The target was pentatricopeptide repeat-containing protein At1g05600-like isoform X1 from Asparagus officinalis, possibly a single domain of it.

Target sequence: MCNRGFRPTVGLYEKKIAALCDDKRVGDAVRALETEMKGRGCVPSVRVYDLIMGGFCKEGKAMRAAEMLKRMERQVGCVAKKESFEIVVNGLLGERKFVEASEVLEKMARRRYWAGGEVYSEVVRGLCCAGRRYEAVLWLEEMASQEKVPEVSAWSSLVSLVCVDHDSVQLSSCLDSVADD

Starting nanobody, numbered sequentially along the chain: EVQLVESGGGLVQPGGSLRLSCAASGRTSGISIMAWFRQAPGQEREFVAGIFWRVGITLYADSVRGRFTNSRDNSKNTLYLQMNSLRAEDTAVYYCAAAKLLFGSGPDDPSSYAYWGQGTLVTVSS

In silico complex, binder last:
Amino acid sequence: MCNRGFRPTVGLYEKKIAALCDDKRVGDAVRALETEMKGRGCVPSVRVYDLIMGGFCKEGKAMRAAEMLKRMERQVGCVAKKESFEIVVNGLLGERKFVEASEVLEKMARRRYWAGGEVYSEVVRGLCCAGRRYEAVLWLEEMASQEKVPEVSAWSSLVSLVCVDHDSVQLSSCLDSVADD
Amino acid sequence: EVQLVESGGGLVQPGGSLRLSCAASGRTSGISIMAWFRQAPGQEREFVAGIFWRVGITLYADSVRGRFTNSRDNSKNTLYLQMNSLRAEDTAVYYCAAAKLLFGSGPDDPSSYAYWGQGTLVTVSS
């Protein structure tokens, strides 16, 4: 290997990076990506990025995972999967970074990757708590546009939440939506 | 593509009422929000009311809250503005606007809207 110029496979680096992340050594995993894999011309796979992003989220560093997702998106020949976005969205939600989660969720929607209904509900509630109610309404409208509306009682609860009159802008209730059928 | 035609403007005394209509035609699929803006002489267009088309959620400027009611008729692709308790400061040309995409400028910013009507004049005078 060392004297013959042999290169480790992507699979070997995946195992190394997984072990480093399991040992809570995500920084070492990033160094293995940047200095060992790339320095030897070994192109990182989606799985390598997913392992590192998951590792960052487990350490409460979801913003670092979000940066890694952007890095993967810029790498030619590397197409982020639905699972890749879900790792980052769930990590950001777990750290109550609702605006950042909504930005990643928007990227998912543009790629026609649909999160589970509970993810949308958590983002809507989180944006409302952050005082970002019309951004929350944008998500309700997008869910309706894509026919991803949850059952009526859950939907009514979300609409009622965004219609709380605490701002300079007054939102109508879901009653108008029901009346239009 | 999308054509917006306002109607219902006119002259009314303070305390009176008017109902504005905006009929949308053409390629109206994909409209996400429709809104009313108004412009008094020498002033910039200001947001009055809007409605997110599919969910039916409405927004109101503080100056019209409690006096104006936004509504829609999906079968006719028509937006309505019921204006009650009219005041002299409500005198303006009222414009209907529509957008197909939702954006970072927000629903109260005229730049968020790609389609506009020609306007209908509302005059409130004693």
């Amino acid at each position: 290997m060392c004297n013959r110029g042999f290169r480790p496979t992507v699979g070997l680096y995946e195992k190394k990076i997984a072990a480093l992340c399991d040992d809570k050594r995500v920084g070492d995993a990033v160094r293995a990506l940047e200095t060992e894999m790339k320095g030897r011309g070994c192109v990182p796979s989606v799985r390598v990025y997913d392992l590192i992003m998951g590792g960052f989220c487990k350490e409460g560093k979801a913003m670092r995972a979000a940066e890694m997702l952007k890095r993967m998106e810029r790498q030619v020949g590397c197409v982020a999967k639905k699972e890749s976005f879900e790792i980052v969205v769930n990590g950001l939600l777990g750290e109550r970074k609702f605006v950042e989660a909504s930005e990643v969720l928007e990227k998912m929607a543009r790629r026609r990757y649909w999160a589970g209904g509970e993810v949308y509900s958590e983002v809507v509630r989180g944006l409302c708590c952050a005082g970002r109610r019309y951004e929350a309404v944008l998500w309700l409208e997008e869910m309706a546009s894509q026919e991803k509306v949850p059952e009526v009682s859950a939907w009514s609860s979300l609409v009622s939440l965004v219609c709380v009159d605490h701002d300079s802008v007054q939102l109508s209730s879901c009653l108008d939506s029901v009346a239009d059928d | 593509e999308v054509q917006l035609v306002e109607s219902g403007g006119g002259l009314v005394q303070p305390g009176g009422s008017l109902r504005l209509s905006c009929a949308a035609s053409g390629r109206t699929s994909g409209i996400s929000i429709m809104a009313w803006f108004r412009q008094a002489p020498g002033q910039e267009r200001e947001f009055v009311a809007g409605i997110f088309w599919r969910v039916g959620i409405t927004l109101y400027a503080d100056s019209v809250r409690g006096r104006f009611t936004n509504s829609r008729d999906n079968s006719k692709n028509t937006l309505y503005l019921q204006m009650n308790s009219l005041r002299a400061e409500d005198t303006a040309v009222y414009y209907c606007a529509a957008a197909k995409l939702l954006f970072g400028s927000g629903p109260d910013d005229p730049s968020s809207y790609a389609y506009w009507g020609q306007g209908t004049l509302v005059t409130v005078s004693s």

All structures and effects on binding described here came from computational prediction, and none was measured.

With R54P introduced in CDR2, the predicted affinity of the binder for the target fell sharply. The binder's Arg54 had lain against target Glu141, Ala144 and Ser145, with a backbone hydrogen bond to Glu141. The proline design could not be placed reliably on the target. Proline lacks an amide hydrogen and restricts the backbone, so it probably disturbed the loop as well as removing the long side chain.

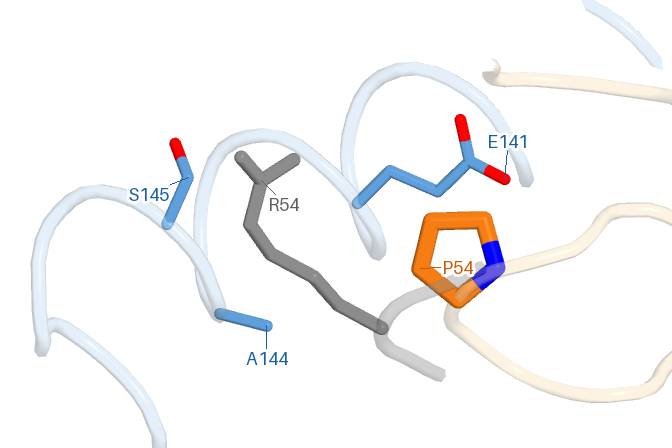
R54P beside target Glu141, Ala144 and Ser145, with the old side chain in gray, the new one in orange and target residues in blue. Each close-up shows one of several predicted models, with close polar atoms joined by dashes; some don't hold up in repeat predictions, and the text doesn't count them.

A quick pass on L102F, in CDR3, suggested no real change in predicted binding. Leu102 had rested against target Leu138, whereas phenylalanine only grazed it. The larger ring was apparently tolerated but offered no better fit, and the starting sequence remained the baseline.

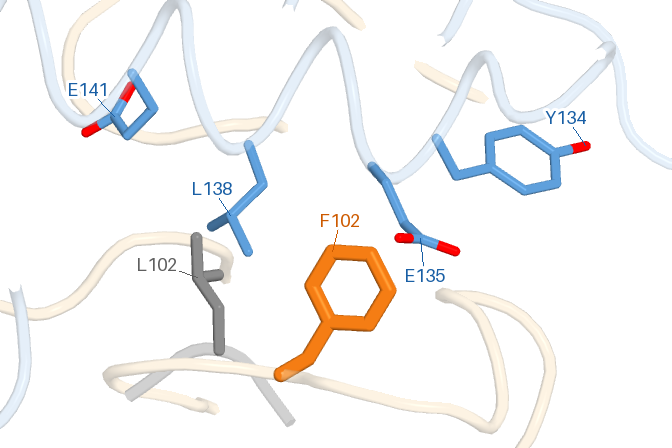
L102F near target Tyr134, Glu135, Leu138 and Glu141.

Once P107M was made in CDR3, the binder was predicted to grip the target more tightly than the baseline did. Pro107 had sat against target Tyr134. Methionine kept that contact and added a hydrogen bond to the tyrosine through its backbone. Replacing proline frees an amide to donate such a bond, which may explain the gain, and a flexible nonpolar side chain suits an aromatic neighbour. This design became the baseline.

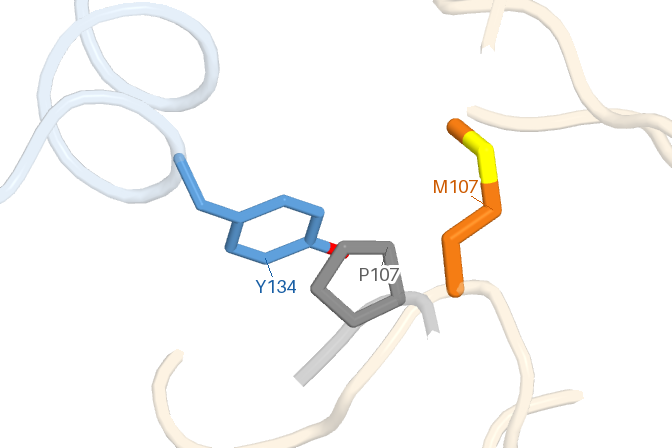
P107M next to target Tyr134.

With S105F introduced in CDR3, predicted affinity held steady. Ser105 had only brushed target Tyr134. Phe105 hydrogen-bonded to it through the backbone, and the binder's Phe103 gained contact with target Glu142. The new ring found no surface of its own to cover, and the added contacts brought no clear benefit. Serine stayed.

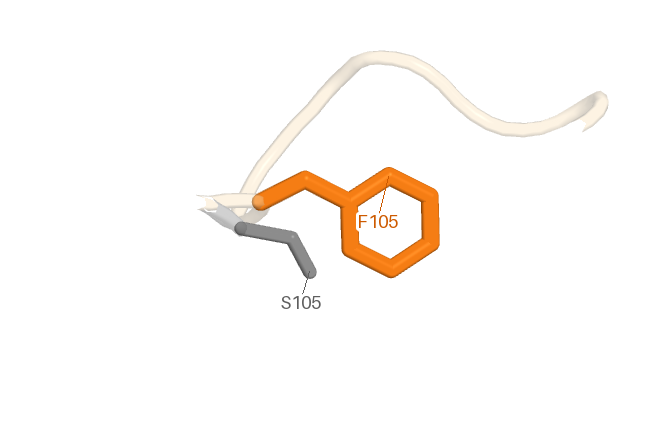
S105F, with no target residue near enough to be drawn.

At first look, W53H in CDR2 seemed neutral for predicted binding. Tryptophan and histidine both made only marginal contact with target Glu141, although the binder's Leu101 now reached target Tyr134. Position 53 appeared to contribute little directly, despite lying between the well-engaged Phe52 and Arg54. The substitution was not kept.

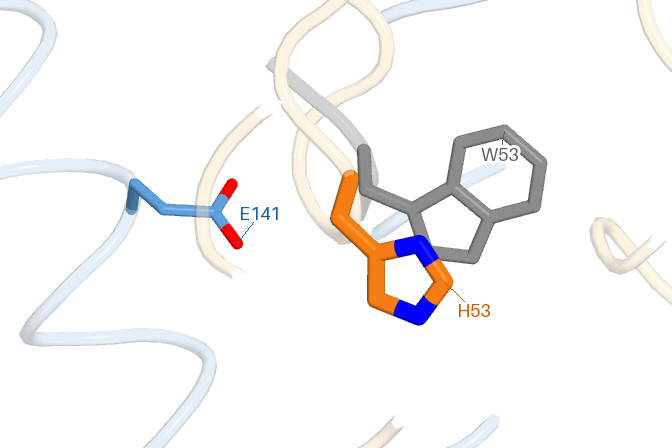
W53H near target Glu141, with the old binder superimposed on the new pose.

After T58L was made in CDR2, the modelled grip was about as tight as the baseline's. In the starting complex, Thr58 had hydrogen-bonded to the backbone of target Ser172, but in the P107M baseline it merely skimmed target Gln170, Ser173, Cys174 and Ser177. Leucine skimmed only Gln170. There was seemingly little to lose here and no nonpolar pocket to fill, so threonine remained.

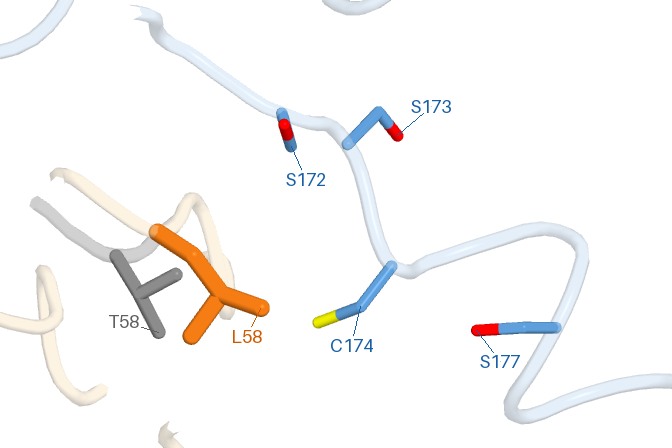
T58L near target Ser172, Ser173, Cys174 and Ser177.

With I57G introduced in CDR2, predicted affinity dropped steeply. Ile57 had nestled against target Val137 and Cys174, and the glycine design gave no trustworthy binding arrangement. Removing the side chain probably left this hydrophobic patch uncovered, and glycine's flexibility may also have loosened the loop.

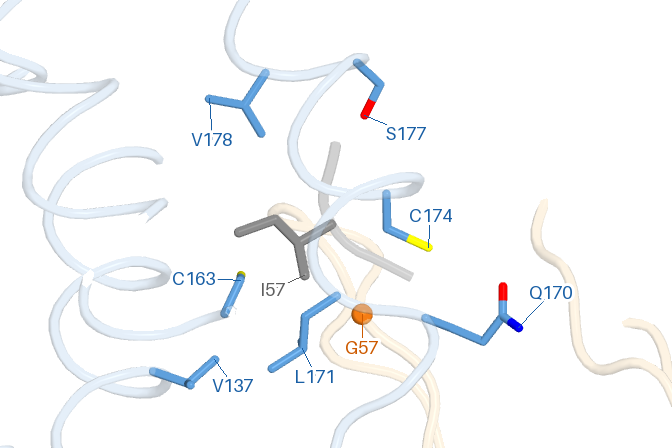
I57G among target residues including Val137, Cys163, Leu171 and Cys174.

A quick check of S105A indicated essentially unchanged predicted binding. Where serine had grazed target Tyr134, alanine formed a backbone hydrogen bond to it, just as phenylalanine had. Small and large side chains giving the same result suggested that the side chain mattered little here. The baseline was unchanged.

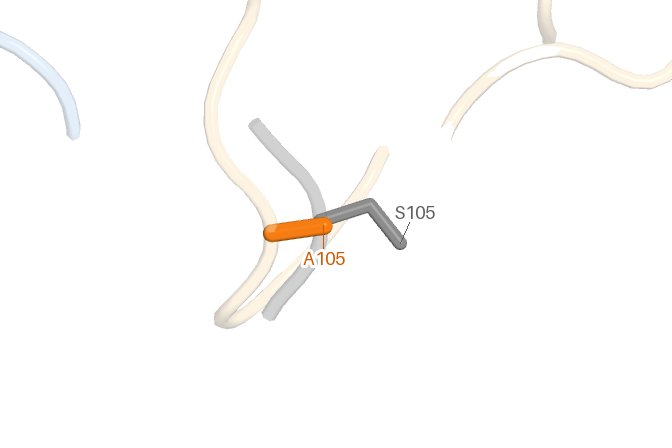
S105A, with no target residue within drawing range.

Once F52Q was made in CDR2, the binder was expected to hold the target far more loosely than the baseline did. Phe52 had spread across target Tyr134, Val137, Leu138 and Glu141, along one face of a helix. With glutamine, no dependable complex emerged. A flexible polar amide is a poor replacement for a broad ring on such a largely nonpolar surface, which suggested that Phe52 was a central anchor.

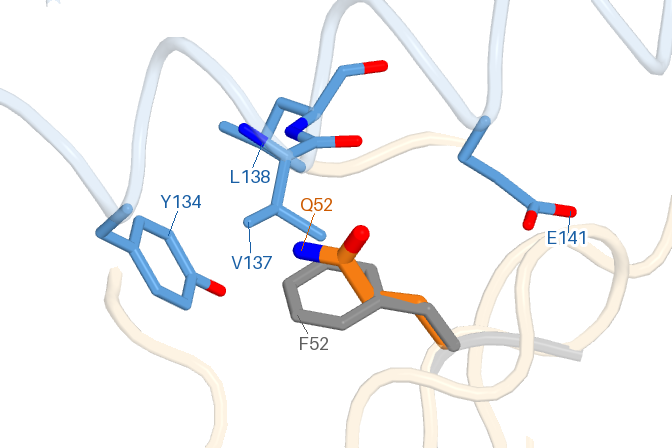
F52Q by target Tyr134, Val137, Leu138 and Glu141, with the variant superimposed on the earlier design's pose.

With I57N introduced, predicted affinity fell. Asparagine retained isoleucine's contact with target Val137 but exchanged Cys174 for Cys163. The binder settled differently, and its Val55 gained contact with target Glu141. The loss was milder than with glycine, suggesting that filling the space helped but that the patch preferred a nonpolar side chain. Isoleucine was retained.

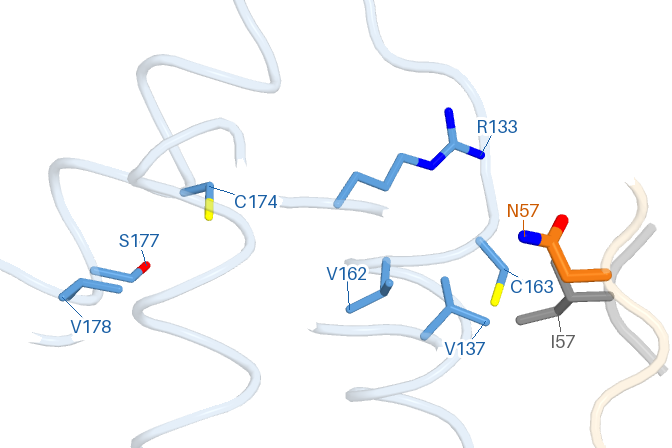
I57N among target residues including Val137, Val162, Cys163 and Cys174.

On a quick pass, L101R in CDR3 seemed to help predicted binding. Leu101 had made only glancing contact with target Glu142, and arginine had no persistent partner on the target. The binder repositioned, bringing its Leu102 and Phe103 against Glu142, while its Ser32 lost contact with target Glu141. The gain may have come from this reseating of the loop, or from positive charge near an acidic helix, but no contact of Arg101 itself explained it. L101R joined P107M in the baseline.

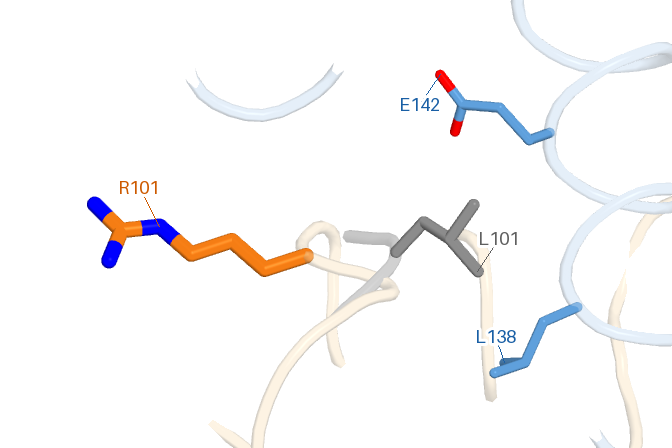
L101R near target Leu138 and Glu142.

With S105L in place, the binder was predicted to grip about as tightly as the new baseline. Neither serine nor leucine kept a lasting contact with the target, although the binder's placement changed. As with phenylalanine and alanine, a more hydrophobic side chain offered nothing evident, and it was not adopted.

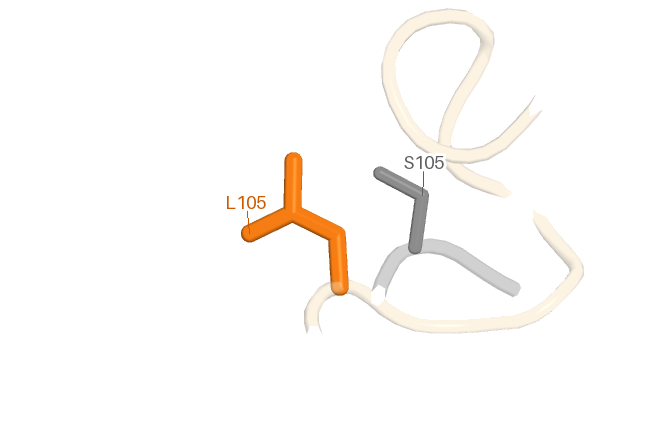
S105L, with no target residue close enough to appear.

With F103I introduced in CDR3, computed affinity declined. Phe103 had spanned target Glu106, Leu138, Trp139 and Glu142, whereas isoleucine reached only Glu106 and Trp139. The binder's Leu102 also lost Glu142, though its Ser32 regained target Glu141. Hydrophobicity alone was apparently insufficient, and the ring's reach and flat shape seemed to matter. Phenylalanine stayed.

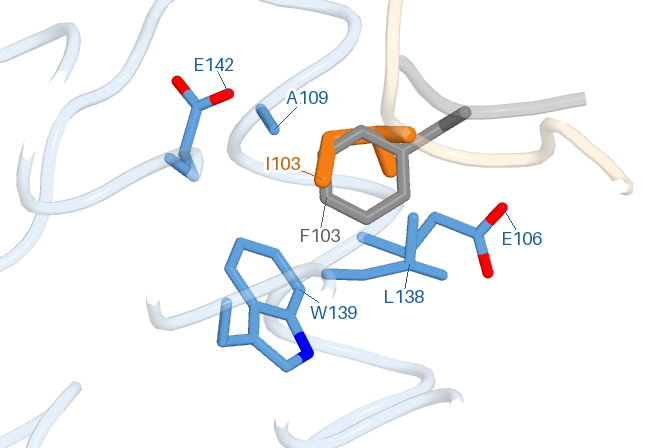
F103I beside target Glu106, Ala109, Leu138, Trp139 and Glu142.

A first look at G106R, in CDR3, pointed to improved predicted binding. Gly106 had scarcely met target Tyr134, while arginine extended to lie against target Leu175. The binder adjusted its position, and its Leu59 gained contact with target Val169 and Leu171. No salt bridge appeared for the arginine, so the benefit plausibly came from its long aliphatic stem and the accompanying nonpolar contacts. G106R was carried forward with P107M and L101R.

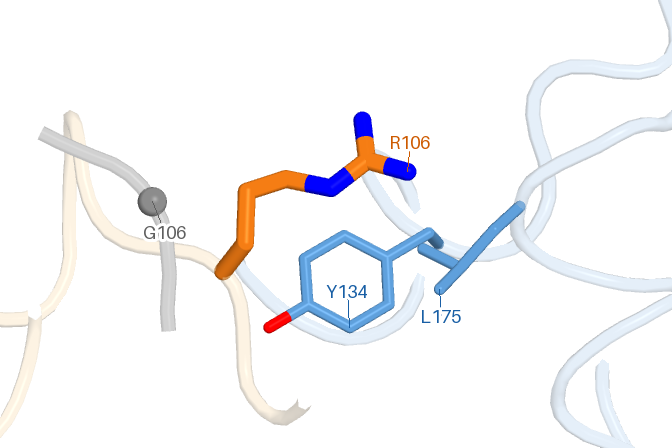
G106R near target Tyr134 and Leu175.

Once T58R was made, the expected grip was about the same as the baseline's. In this baseline, Thr58 hydrogen-bonded to the backbone of target Asp167 and paired backbone to backbone with target Val169. Arginine replaced those bonds with a salt bridge to target Asp180, the binder moved, and its Val55 gained contact with target Glu141. The exchange of polar interactions appeared roughly even, so threonine was kept.

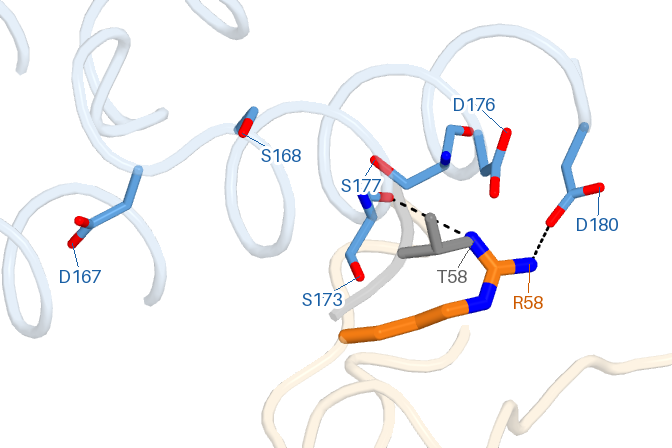
T58R near target residues including Asp167, Ser168, Asp176 and Asp180.

With V55Y introduced in CDR2, predicted affinity fell substantially. Val55 had fitted against target Leu140 and Trp155 while its backbone hydrogen-bonded to target Glu141. The tyrosine design had no credible placement on the target. Its ring was probably too large for the recess occupied by valine, and may have pushed the loop away from Glu141.

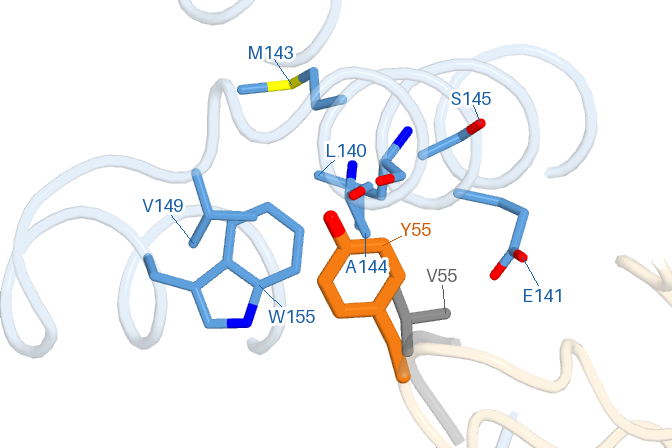
V55Y near target residues including Leu140, Glu141, Ala144 and Trp155, with the variant superimposed on the earlier design's pose.

The best design overall carried L101R/G106R/P107M, all in CDR3. It was predicted to bind far better than the starting nanobody, and its interface was modelled with confidence.

Final sequence: EVQLVESGGGLVQPGGSLRLSCAASGRTSGISIMAWFRQAPGQEREFVAGIFWRVGITLYADSVRGRFTNSRDNSKNTLYLQMNSLRAEDTAVYYCAAAKRLFGSRMDDPSSYAYWGQGTLVTVSS

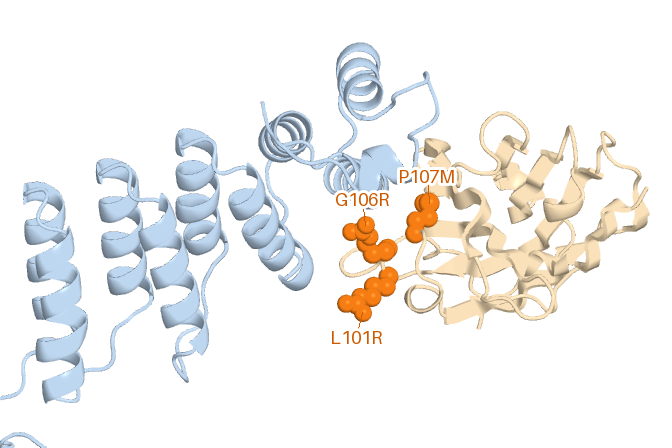
The whole final complex, with the target in pale blue, the binder in pale orange and the side chains changed by L101R/G106R/P107M as orange spheres.

Against this target, the predictions favored a closely fitted CDR2 on the helix running from target Tyr134 to Ser145. They favored an aromatic ring at binder position 52 over target Tyr134, Val137, Leu138 and Glu141, a compact nonpolar residue at 55 against target Leu140 and Trp155, and an aliphatic one at 57 against target Val137 and Cys163. Target Glu141 was a hub for polar contacts, hydrogen-bonding to the backbone of the binder's Arg54 and Val55 and forming a salt bridge with Arg54 in the final model.

In CDR3, the predictions favored phenylalanine at 103 across target Leu138, Trp139 and Glu142, a long side chain such as arginine at 106 reaching target Leu175, and methionine at 107 with its backbone free to bond to target Tyr134. Arginine was also preferred at 101, apparently for indirect reasons. The target's loop around Asp165 to Gln170 and the adjoining Leu171 offered further support, including nonpolar contacts with the binder's Phe47 and Leu59 and a salt bridge from its Arg65 to target Asp165, although these binder positions were never varied.

Binder positions 53, 58, 102 and 105 tolerated the substitutions tried without a clear gain, even where a new hydrogen bond or salt bridge appeared. The predictions argued against proline at 54, a bulky ring at 55, a polar amide at 52 or 57, an emptied position 57 and a smaller aliphatic side chain at 103.